The target in this section was an AIG2-like family protein from Pirellulaceae, and the sequence modelled may represent a single domain of it. The binder was a minibinder of 63 residues. Every structure and every outcome described here was computed; none was measured in an assay, and whether any of these designs binds in reality is unknown.

The target sequence was: MPPKTQEIRHFFVYGTLCRGQCRANLWPARPLRITPAWTTGQLYGRADYPAMRPGTDRVNGECWEFDAAEMPLVIRTLDEIEGTNQPGERNLYDRVVTQVRLLEGSETLIPAFGYHYATDPLADGFHRIVPIGAESGVRWPGHSNQ

The starting binder sequence was: MTPYQLITIRWLANDLKWLVEQDGSLTLEGLFKEMVKGHYKRFKEQGVSKEEFVKTFREFVNE

This is the structural model for those sequences.
């Protein structure tokens, strides 16, 4: 039996759901903790929101932690926001488990739900947000060089 | 349009208004055109006409 998603109580967000961004008020429950964090991926930007694909770049964002009792509601709500597993709809984003490193506190990797763009971001008008150096993180909103 | 499609367009309209307010380099008309370009493909796949999408999106922006 694979590890069950109900054991994960963290979300990694990197766009409009982050604090101070346009969709931050859509979270359906109060988090126990919000911590700056990063995960590995490839970040793409558009004027309205970002997209992430698998990759090896450092993608900066936030780790939001919830009480286990709230997790079914938070998962359902974020799946709605991200266009994941909605009846009659192709996924806009896929929910994945990603390993998150907090910028503060422990060096421990934390498994968190994250959302990967389900198709090719370049075909949908996104541009790659390219890291400047090997250890520099990328963040949305951000500028591609050139 | 389904209730989910309408909610999605309402979120886009709220995003647009928020972004134009926060970033002085963005114009409402310019961002509207970019968001139609970026978002209509998904609605087209669901059988929504461009005219219907644009009309609904503009209505929600103007609320």
């Amino acid at each position: 039996m694979p590890p069950k998603t109900q054991e994960i109580r963290h979300f990694f967000v990197y766009g409009t759901l982050c604090r101070g961004q346009c969709r931050a008020n859509l979270w359906p429950a109060r988090p126990l903790r919000i911590t700056p964090a990063w995960t590995t991926g490839q970040l793409y930007g558009r004027a309205d929101y970002p997209a992430m694909r698998p990759g090896t770049d450092r993608v900066n964002g936030e780790c939001w932690e919830f009480d286990a009792a709230e997790m079914p509601l938070v998962i359902r709500t974020l799946d709605e926001i991200e266009g994941t597993n909605q009846p009659g709809e192709r996924n806009l984003y896929d929910r994945v488990v990603t390993q998150v490193r907090l910028l503060e506190g422990s060096e421990t990797l934390i498994p968190a739900f994250g959302y990967h763009y389900a198709t090719d971001p370049l075909a949908d008008g996104f541009h790659r947000i390219v890291p400047i150096g090997a250890e520099s993180g990328v963040r949305w909103p951000g500028h591609s060089n050139q | 349009m389904t209730p989910y499609q309408l909610i999605t367009i309402r979120w886009l309209a709220n995003d647009l208004k928020w972004l134009v307010e926060q970033d002085g380099s963005l114009t409402l008309e310019g961002l509207f055109k970019e968001m139609v370009k970026g978002h209509y493909k998904r609605f087209k796949e669901q059988g929504v006409s461009k005219e219907e999408f644009v009309k609904t999106f503009r209505e929600f922006v103007n609320e």

The modelled site on the target combined helical residues (Leu26, Glu80, Ile81, Asp124), strand residues (Arg46, Tyr49) and several loops, chiefly Gly20 to Arg23, Ala47 to Asp48 and Glu89 to Leu92. It was rich in charge, with acidic Glu80, Glu89 and Asp48 lying among basic Arg23, Arg46 and Arg90. Two helices of the binder covered it. From helix 1, Trp11 packed against target Arg23, Leu26, Glu80 and Ile81, while Asp15 formed a salt bridge with target Arg23. From helix 2, His39 hydrogen-bonded to target Arg46 and Asp48, and Arg42 formed a salt bridge with target Glu89. Mutations were introduced successively, each variant being compared with the best sequence so far, termed the parent sequence.

The first variant carried Y4I, near the start of helix 1. In the parent sequence, the side chain of Tyr4 hydrogen-bonded to the backbone of target Glu80 and packed against target Glu80, Gln86 and Glu89. Against the target, Y4I was predicted to be strongly unfavorable, and Tyr4 was retained. The model did not settle on a reliable placement, so no new contacts could be read. A plausible reason is that isoleucine, being nonpolar, could not replace the hydrogen bond in this polar, acidic patch.

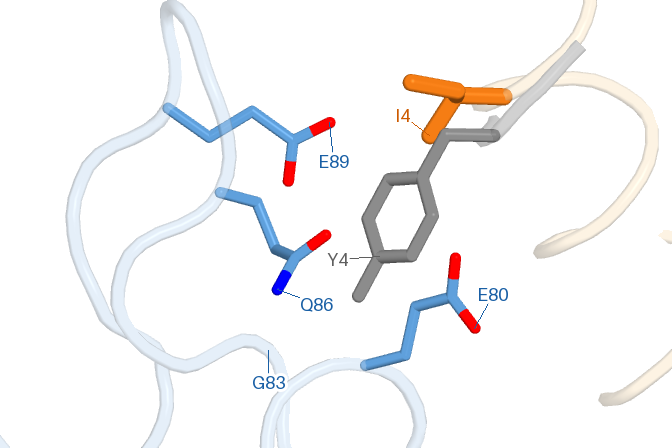
Close-up of Y4I, with the old side chain in gray, the new one in orange and target residues Glu80, Gly83, Gln86 and Glu89 in blue. Here and below, any dashes link polar atoms that lie close in one sampled model; the description keeps to bonds found in a majority of the models.

The next variant combined L19Y in helix 1 with E34Y in helix 2. Leu19 had packed against target Asp48, whereas Glu34 had made only marginal contact with target Ala47. The predicted affinity class for the pair was severely compromised, and neither mutation was kept. Again the binding arrangement was too uncertain to interpret. Both changes introduced a bulky aromatic ring, which may have been hard to accommodate, but the pair could not show which was responsible.

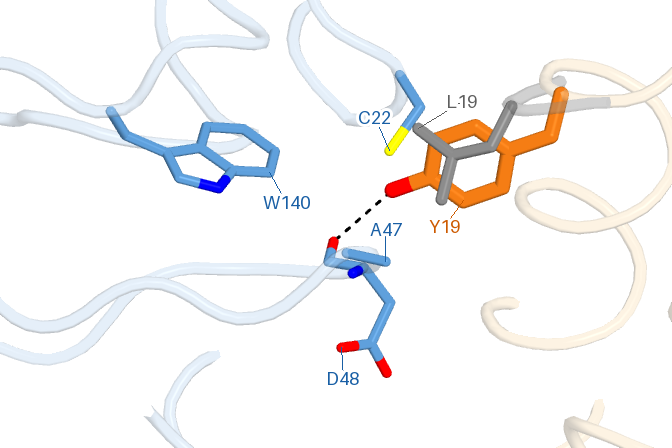
Close-up of L19Y beside target residues Cys22, Ala47, Asp48 and Trp140.

Y4R and W18F, both in helix 1, were then made together. Tyr4 had the contacts described above; Trp18 had packed against target Gly20, Gln21 and Cys22. Once the two mutations were made, the interaction with the target was predicted to be greatly strengthened, and both were carried into the parent sequence. The side chain of Arg4 kept the hydrogen bond to the backbone of target Glu80 and added a salt bridge with target Glu89, while Phe18 still packed against target Gln21 and Cys22. The new opposite-charge pairing probably contributed, although the separate effect of W18F remained unknown.

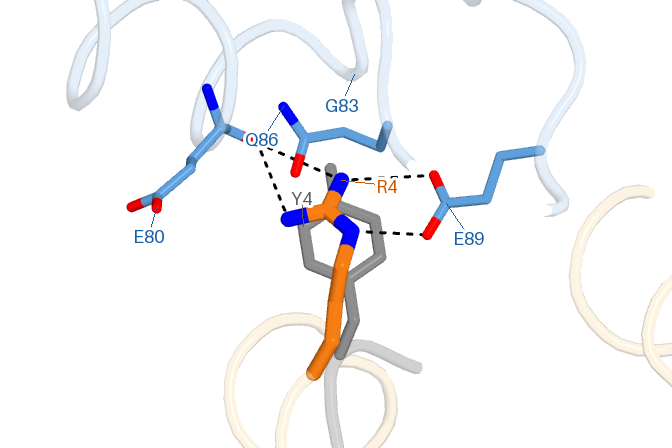
Close-up of Y4R at target residues Glu80, Gly83, Gln86 and Glu89.

L19Y was next introduced alone into this new parent sequence, where Leu19 packed against target Asp48. Against the target, the mutation was predicted to be unfavorable, and Leu19 was retained. Tyr19 in fact gained contacts, packing against target Cys22, Asp48 and His143 and hydrogen-bonding through its side chain to the backbone of Asp48. At the same time, binder His39 lost its hydrogen bond to target Arg46. The larger ring may have disturbed its surroundings by more than its own contacts repaid.

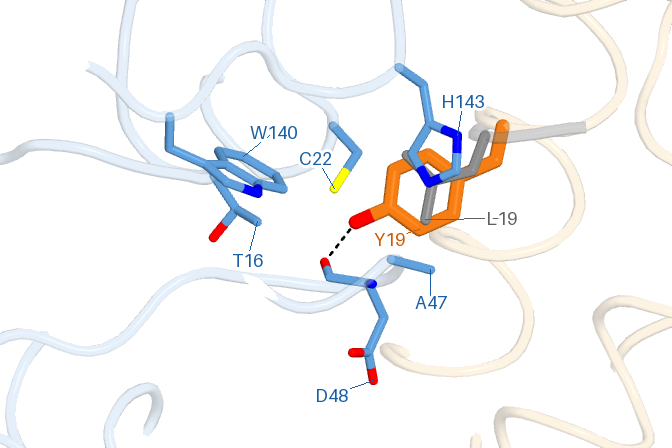
Close-up of L19Y with target residues Thr16, Cys22, Ala47, Asp48, Trp140 and His143.

The following variant, E45Q, lay in helix 2, where Glu45 packed against target Arg90 and formed a salt bridge with it. The predicted affinity class for E45Q was essentially unaltered, and the parent sequence stood. Gln45 made no lasting contact with the target, yet binder Lys41 and Arg42 also no longer sat close to the like-charged Arg90. The lost attraction may therefore have been offset by relief of this repulsion.

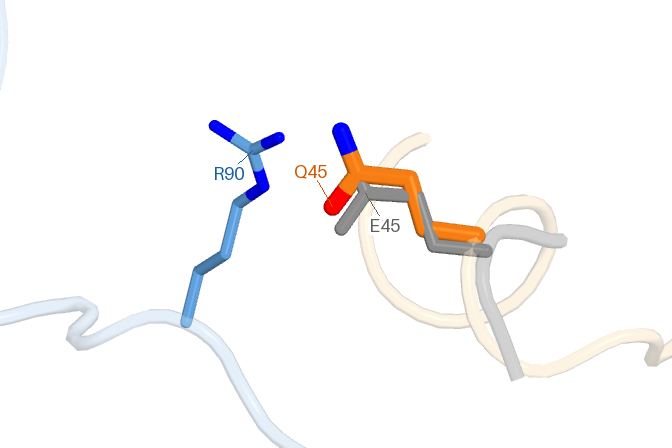
Close-up of E45Q beside target residue Arg90.

F18N and E45D were then combined. Phe18 had packed against target Gln21 and Cys22, and Glu45 had its salt bridge with target Arg90. Once both mutations were made, the interaction with the target was predicted to be severely undermined, so neither was adopted. Asn18 retained packing against Cys22 alone, and Asp45 reached no stable partner. Since E45Q had also lost the salt bridge without a clear penalty, the smaller, polar Asn18 was the likelier source of the loss, though the pair did not prove it.

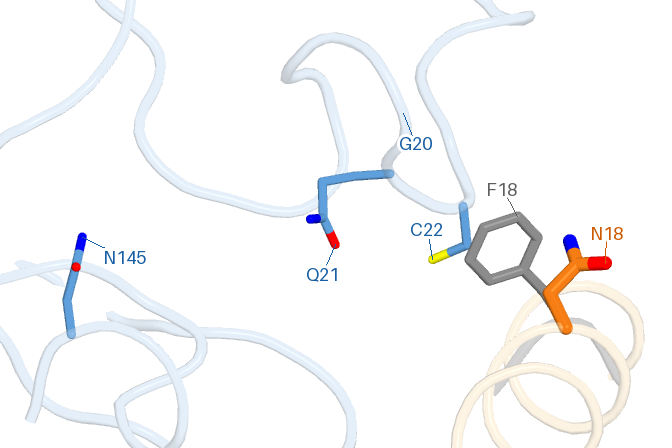
Close-up of F18N with target residues Gly20, Gln21, Cys22 and Asn145.

In helix 2, G38W replaced a residue with no side chain beyond hydrogen, which had brushed only lightly against target Arg46. Against the target, G38W was predicted to be favorable, and it was carried forward in the parent sequence. Trp38 packed against target Arg46, Ala47 and Asp48. The likely reason is size: a large side chain covered a surface that glycine had left mostly exposed.

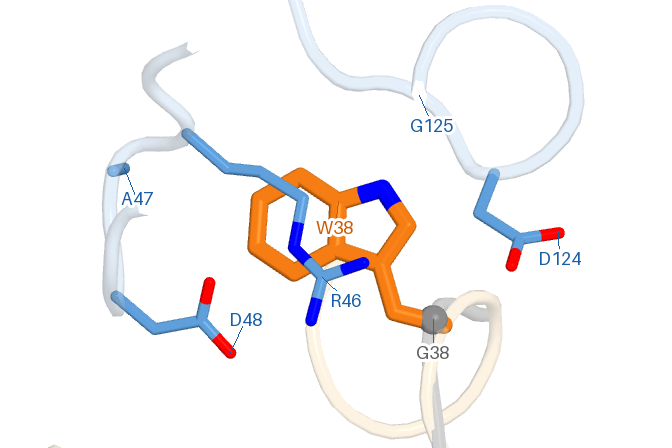
Close-up of G38W with target residues Arg46, Ala47, Asp48, Asp124 and Gly125.

D15E and E45L were tested together. Asp15 had packed against target Cys22 and Arg23 and formed a salt bridge with Arg23; Glu45 had its salt bridge with target Arg90. The predicted affinity class for this pair was severely compromised, and the parent sequence was unchanged. Glu15 preserved the salt bridge with Arg23 but came close to target Asp48, while Leu45 retained only a slight contact with Arg90. Repulsion between Glu15 and Asp48 is one possible cause, but the two mutations could not be separated.

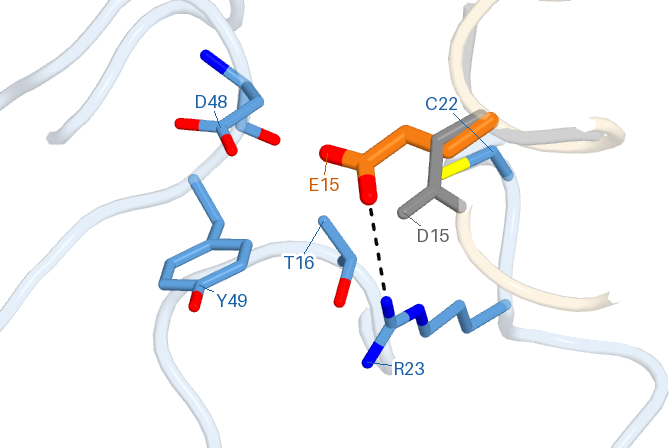
Close-up of D15E with target residues Thr16, Cys22, Arg23, Asp48 and Tyr49.

The next variant joined R4H to D15W. Arg4 held its salt bridge with target Glu89 and its hydrogen bond to the backbone of target Glu80, and Asp15 its salt bridge with target Arg23. Once these mutations were made, the interaction with the target was predicted to be severely undermined, and both were dropped. No dependable arrangement emerged from which to read contacts. Tryptophan cannot replace the negative charge opposite Arg23, which may explain part of the loss; the share due to His4 was unresolved.

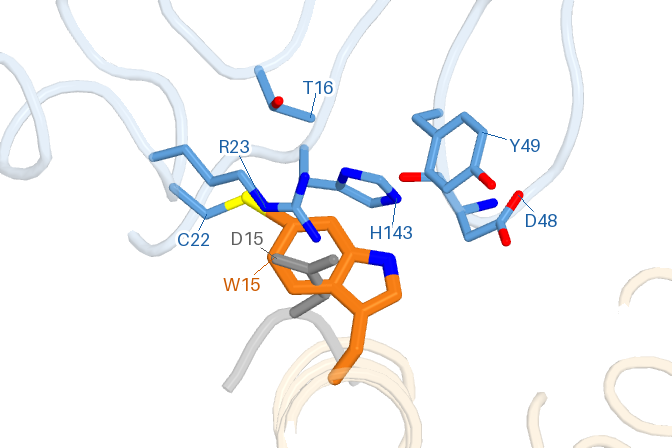
Close-up of D15W with target residues Thr16, Cys22, Arg23, Asp48, Tyr49 and His143.

F18Y in helix 1 was paired with M35Y in helix 2. Phe18 packed against target Gln21 and Cys22, and Met35 against target Asp48. Against the target, the pair was predicted to be unfavorable, and the parent sequence was kept. The side chain of Tyr18 hydrogen-bonded to the backbone of target Gly20 while still packing against Cys22, and Tyr35 still packed against Asp48. These contacts did not account for the decline, nor did they show which mutation caused it.

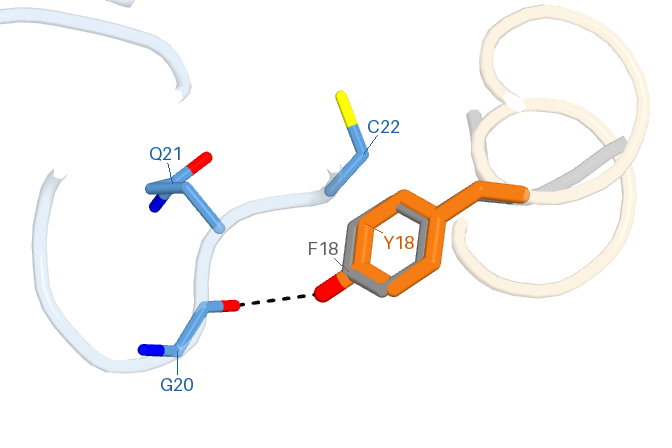
Close-up of F18Y beside target residues Gly20, Gln21 and Cys22.

R42H altered a helix 2 residue whose side chain formed a salt bridge with target Glu89 and a hydrogen bond to the backbone of target Arg90, and which also packed against target Leu92. The predicted affinity class for R42H was essentially unaltered, and Arg42 stayed. His42 hydrogen-bonded to Glu89 and packed against both Glu89 and Leu92. Its ability to keep a polar link to Glu89 probably compensated for the shorter side chain.

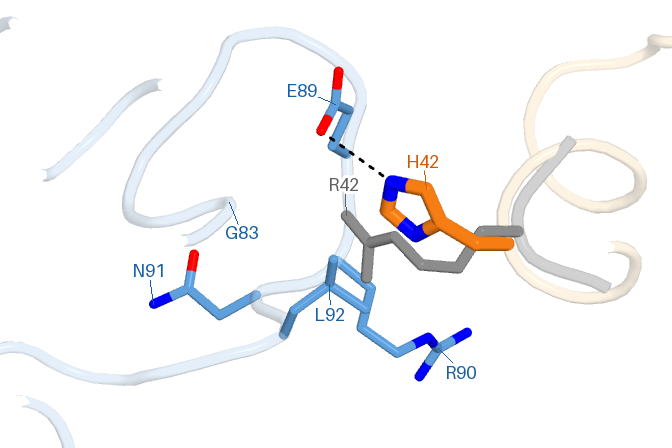
Close-up of R42H with target residues Gly83, Glu89, Arg90, Asn91 and Leu92.

L19M returned to the helix 1 position that packed against target Asp48. Once L19M was made, the interaction with the target was predicted to be preserved, about as in the parent sequence, which remained in place. Met19 packed against Asp48 and also reached target Trp140, while binder Asp15 lost its packing against target Arg23. Methionine resembles leucine in size and nonpolar character, which may be why the exchange cost little.

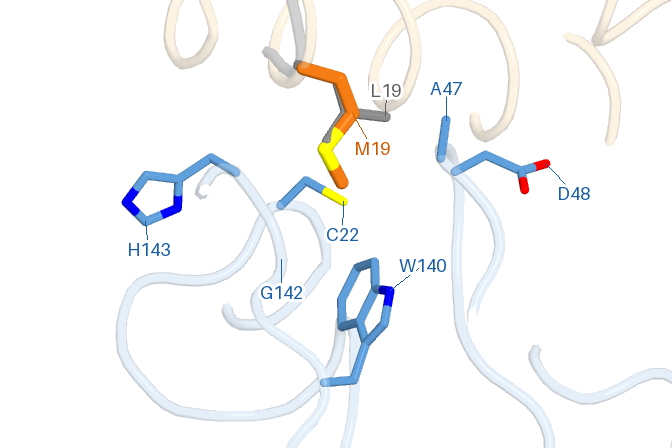
Close-up of L19M with target residues Cys22, Ala47, Asp48, Trp140, Gly142 and His143.

D15E and F18Y, both in helix 1, were next combined. Asp15 had its salt bridge with target Arg23, and Phe18 its packing against target Gln21 and Cys22. Against the target, this pair was predicted to be unfavorable, and neither mutation was retained. Glu15 kept the salt bridge but again approached target Asp48, whereas Tyr18 kept the packing and added a side-chain hydrogen bond to the backbone of target Gly20. The like charges of Glu15 and Asp48 offered a possible explanation, though not an isolated one.

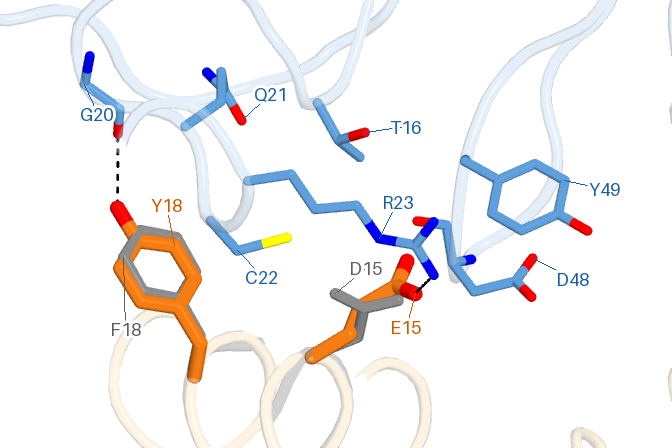
Close-up of D15E and F18Y with target residues Thr16, Gly20, Gln21, Cys22, Arg23, Asp48 and Tyr49.

F18V was then examined alone, at the position packing against target Gln21 and Cys22. The predicted affinity class for F18V was essentially unaltered, and Phe18 was kept. Val18 packed against Cys22 only. Its nonpolar character may have sufficed here, despite the smaller contact.

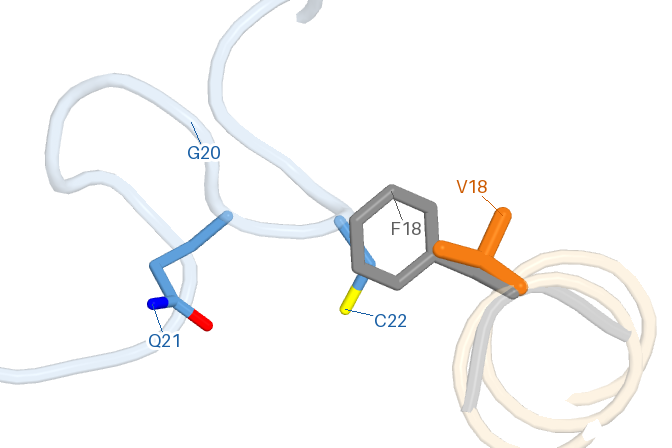
Close-up of F18V with target residues Gly20, Gln21 and Cys22.

Q46K lay in helix 2, where Gln46 now had little more than a glancing contact with target Glu89. Once Q46K was made, the interaction with the target was predicted to be preserved at about the level of the parent sequence, and Gln46 remained. The side chain of Lys46 hydrogen-bonded to the backbone of target Gly88 and packed against Glu89, but binder Glu45 lost its packing against target Arg90. Gains and losses may simply have balanced.

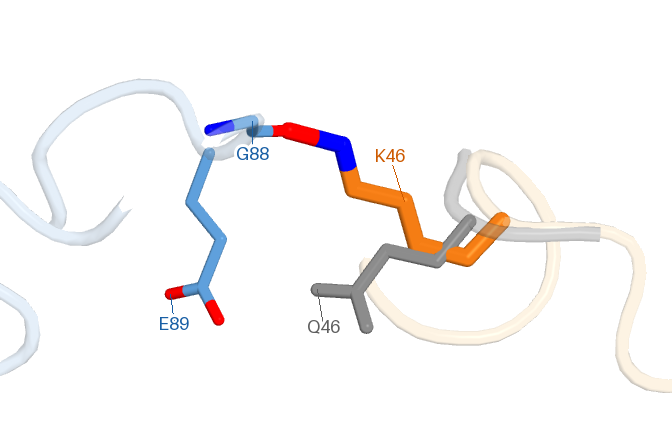
Close-up of Q46K beside target residues Gly88 and Glu89.

F18L was combined with R42L. Phe18 had packed against target Gln21 and Cys22, and Arg42 had its salt bridge with target Glu89 and its hydrogen bond to the backbone of target Arg90. Against the target, the pair was predicted to be unfavorable, and both were rejected. Leu18 still packed against Cys22, but Leu42 kept only a faint contact with Arg90. Because F18V had been tolerated, the loss of polar contacts at position 42 was the likelier cause, though this was not tested alone.

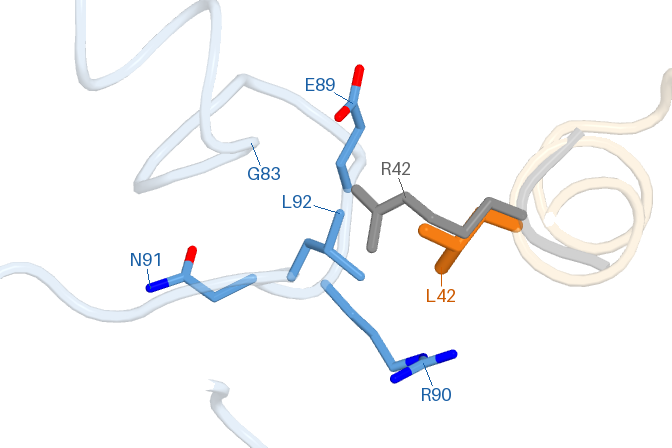
Close-up of R42L with target residues Gly83, Glu89, Arg90, Asn91 and Leu92.

W38R and H39N were made together in helix 2. Trp38 packed against target Arg46, Ala47 and Asp48; His39 hydrogen-bonded to target Asp48 and packed against target Tyr49. The predicted affinity class for the pair was essentially unaltered, so the parent sequence stood. Arg38 packed against target Arg46 and Gly125, while Asn39 hydrogen-bonded to Asp48 and Tyr49. The added hydrogen bond may have offset the packing lost at position 38, but the individual effects remained unknown.

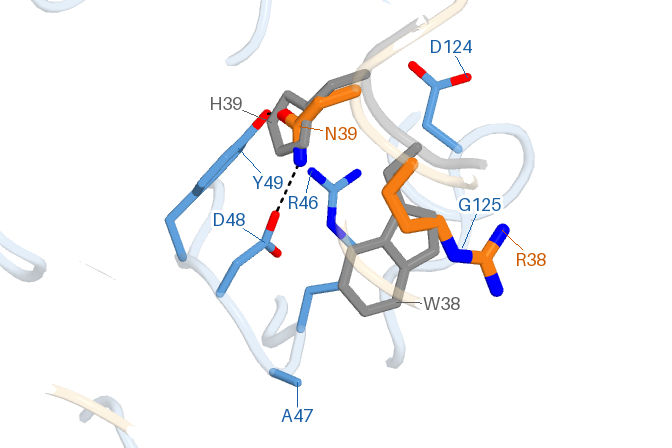
Close-up of W38R and H39N with target residues Arg46, Ala47, Asp48, Tyr49, Asp124 and Gly125.

The best design overall therefore carried Y4R, W18F and G38W, and was predicted to bind far better than the starting sequence, with a confidently modelled interface.

The final binder sequence was: MTPRQLITIRWLANDLKFLVEQDGSLTLEGLFKEMVKWHYKRFKEQGVSKEEFVKTFREFVNE

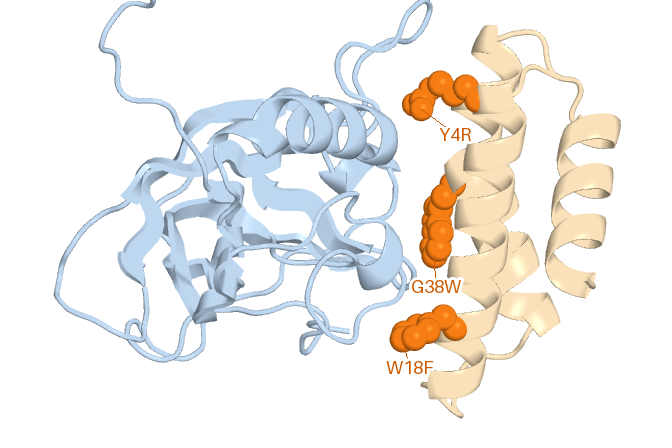
The whole final complex, with the target in pale blue, the binder in pale orange and the side chains that differ from the start shown as orange spheres.

Taken together, the predictions favored a binder that matched the target's charges at a few points and covered the surface between them with nonpolar side chains. At position 4, they favored arginine, which could pair with target Glu89 and reach the backbone of Glu80; isoleucine was strongly disfavored in the starting sequence, and histidine appeared only in a failed pair. At position 15, aspartate opposite target Arg23 remained the safest choice, since glutamate and tryptophan occurred only in losing combinations. Position 18, facing Gln21 and Cys22, accepted phenylalanine or valine, whereas asparagine and tyrosine were suspect but never tested alone. Position 19, against Asp48, suited leucine or methionine, and tyrosine was best avoided.

In helix 2, position 38 favored a large side chain over glycine. Tryptophan gave the clearest gain, while arginine held its level only alongside H39N. Position 42 called for a side chain able to form a polar link with Glu89, as arginine and histidine did; leucine was doubtful. The salt bridge from Glu45 to Arg90 appeared dispensable, given the result for glutamine, and position 46 tolerated either glutamine or lysine. Trp11 and Lys41 were never varied, so their importance remained untested. More broadly, additional contacts did not guarantee a better prediction, as L19Y showed, and the predictions favored caution with bulky rings beside Asp48 and with nonpolar replacements where the binder met the target's charged residues.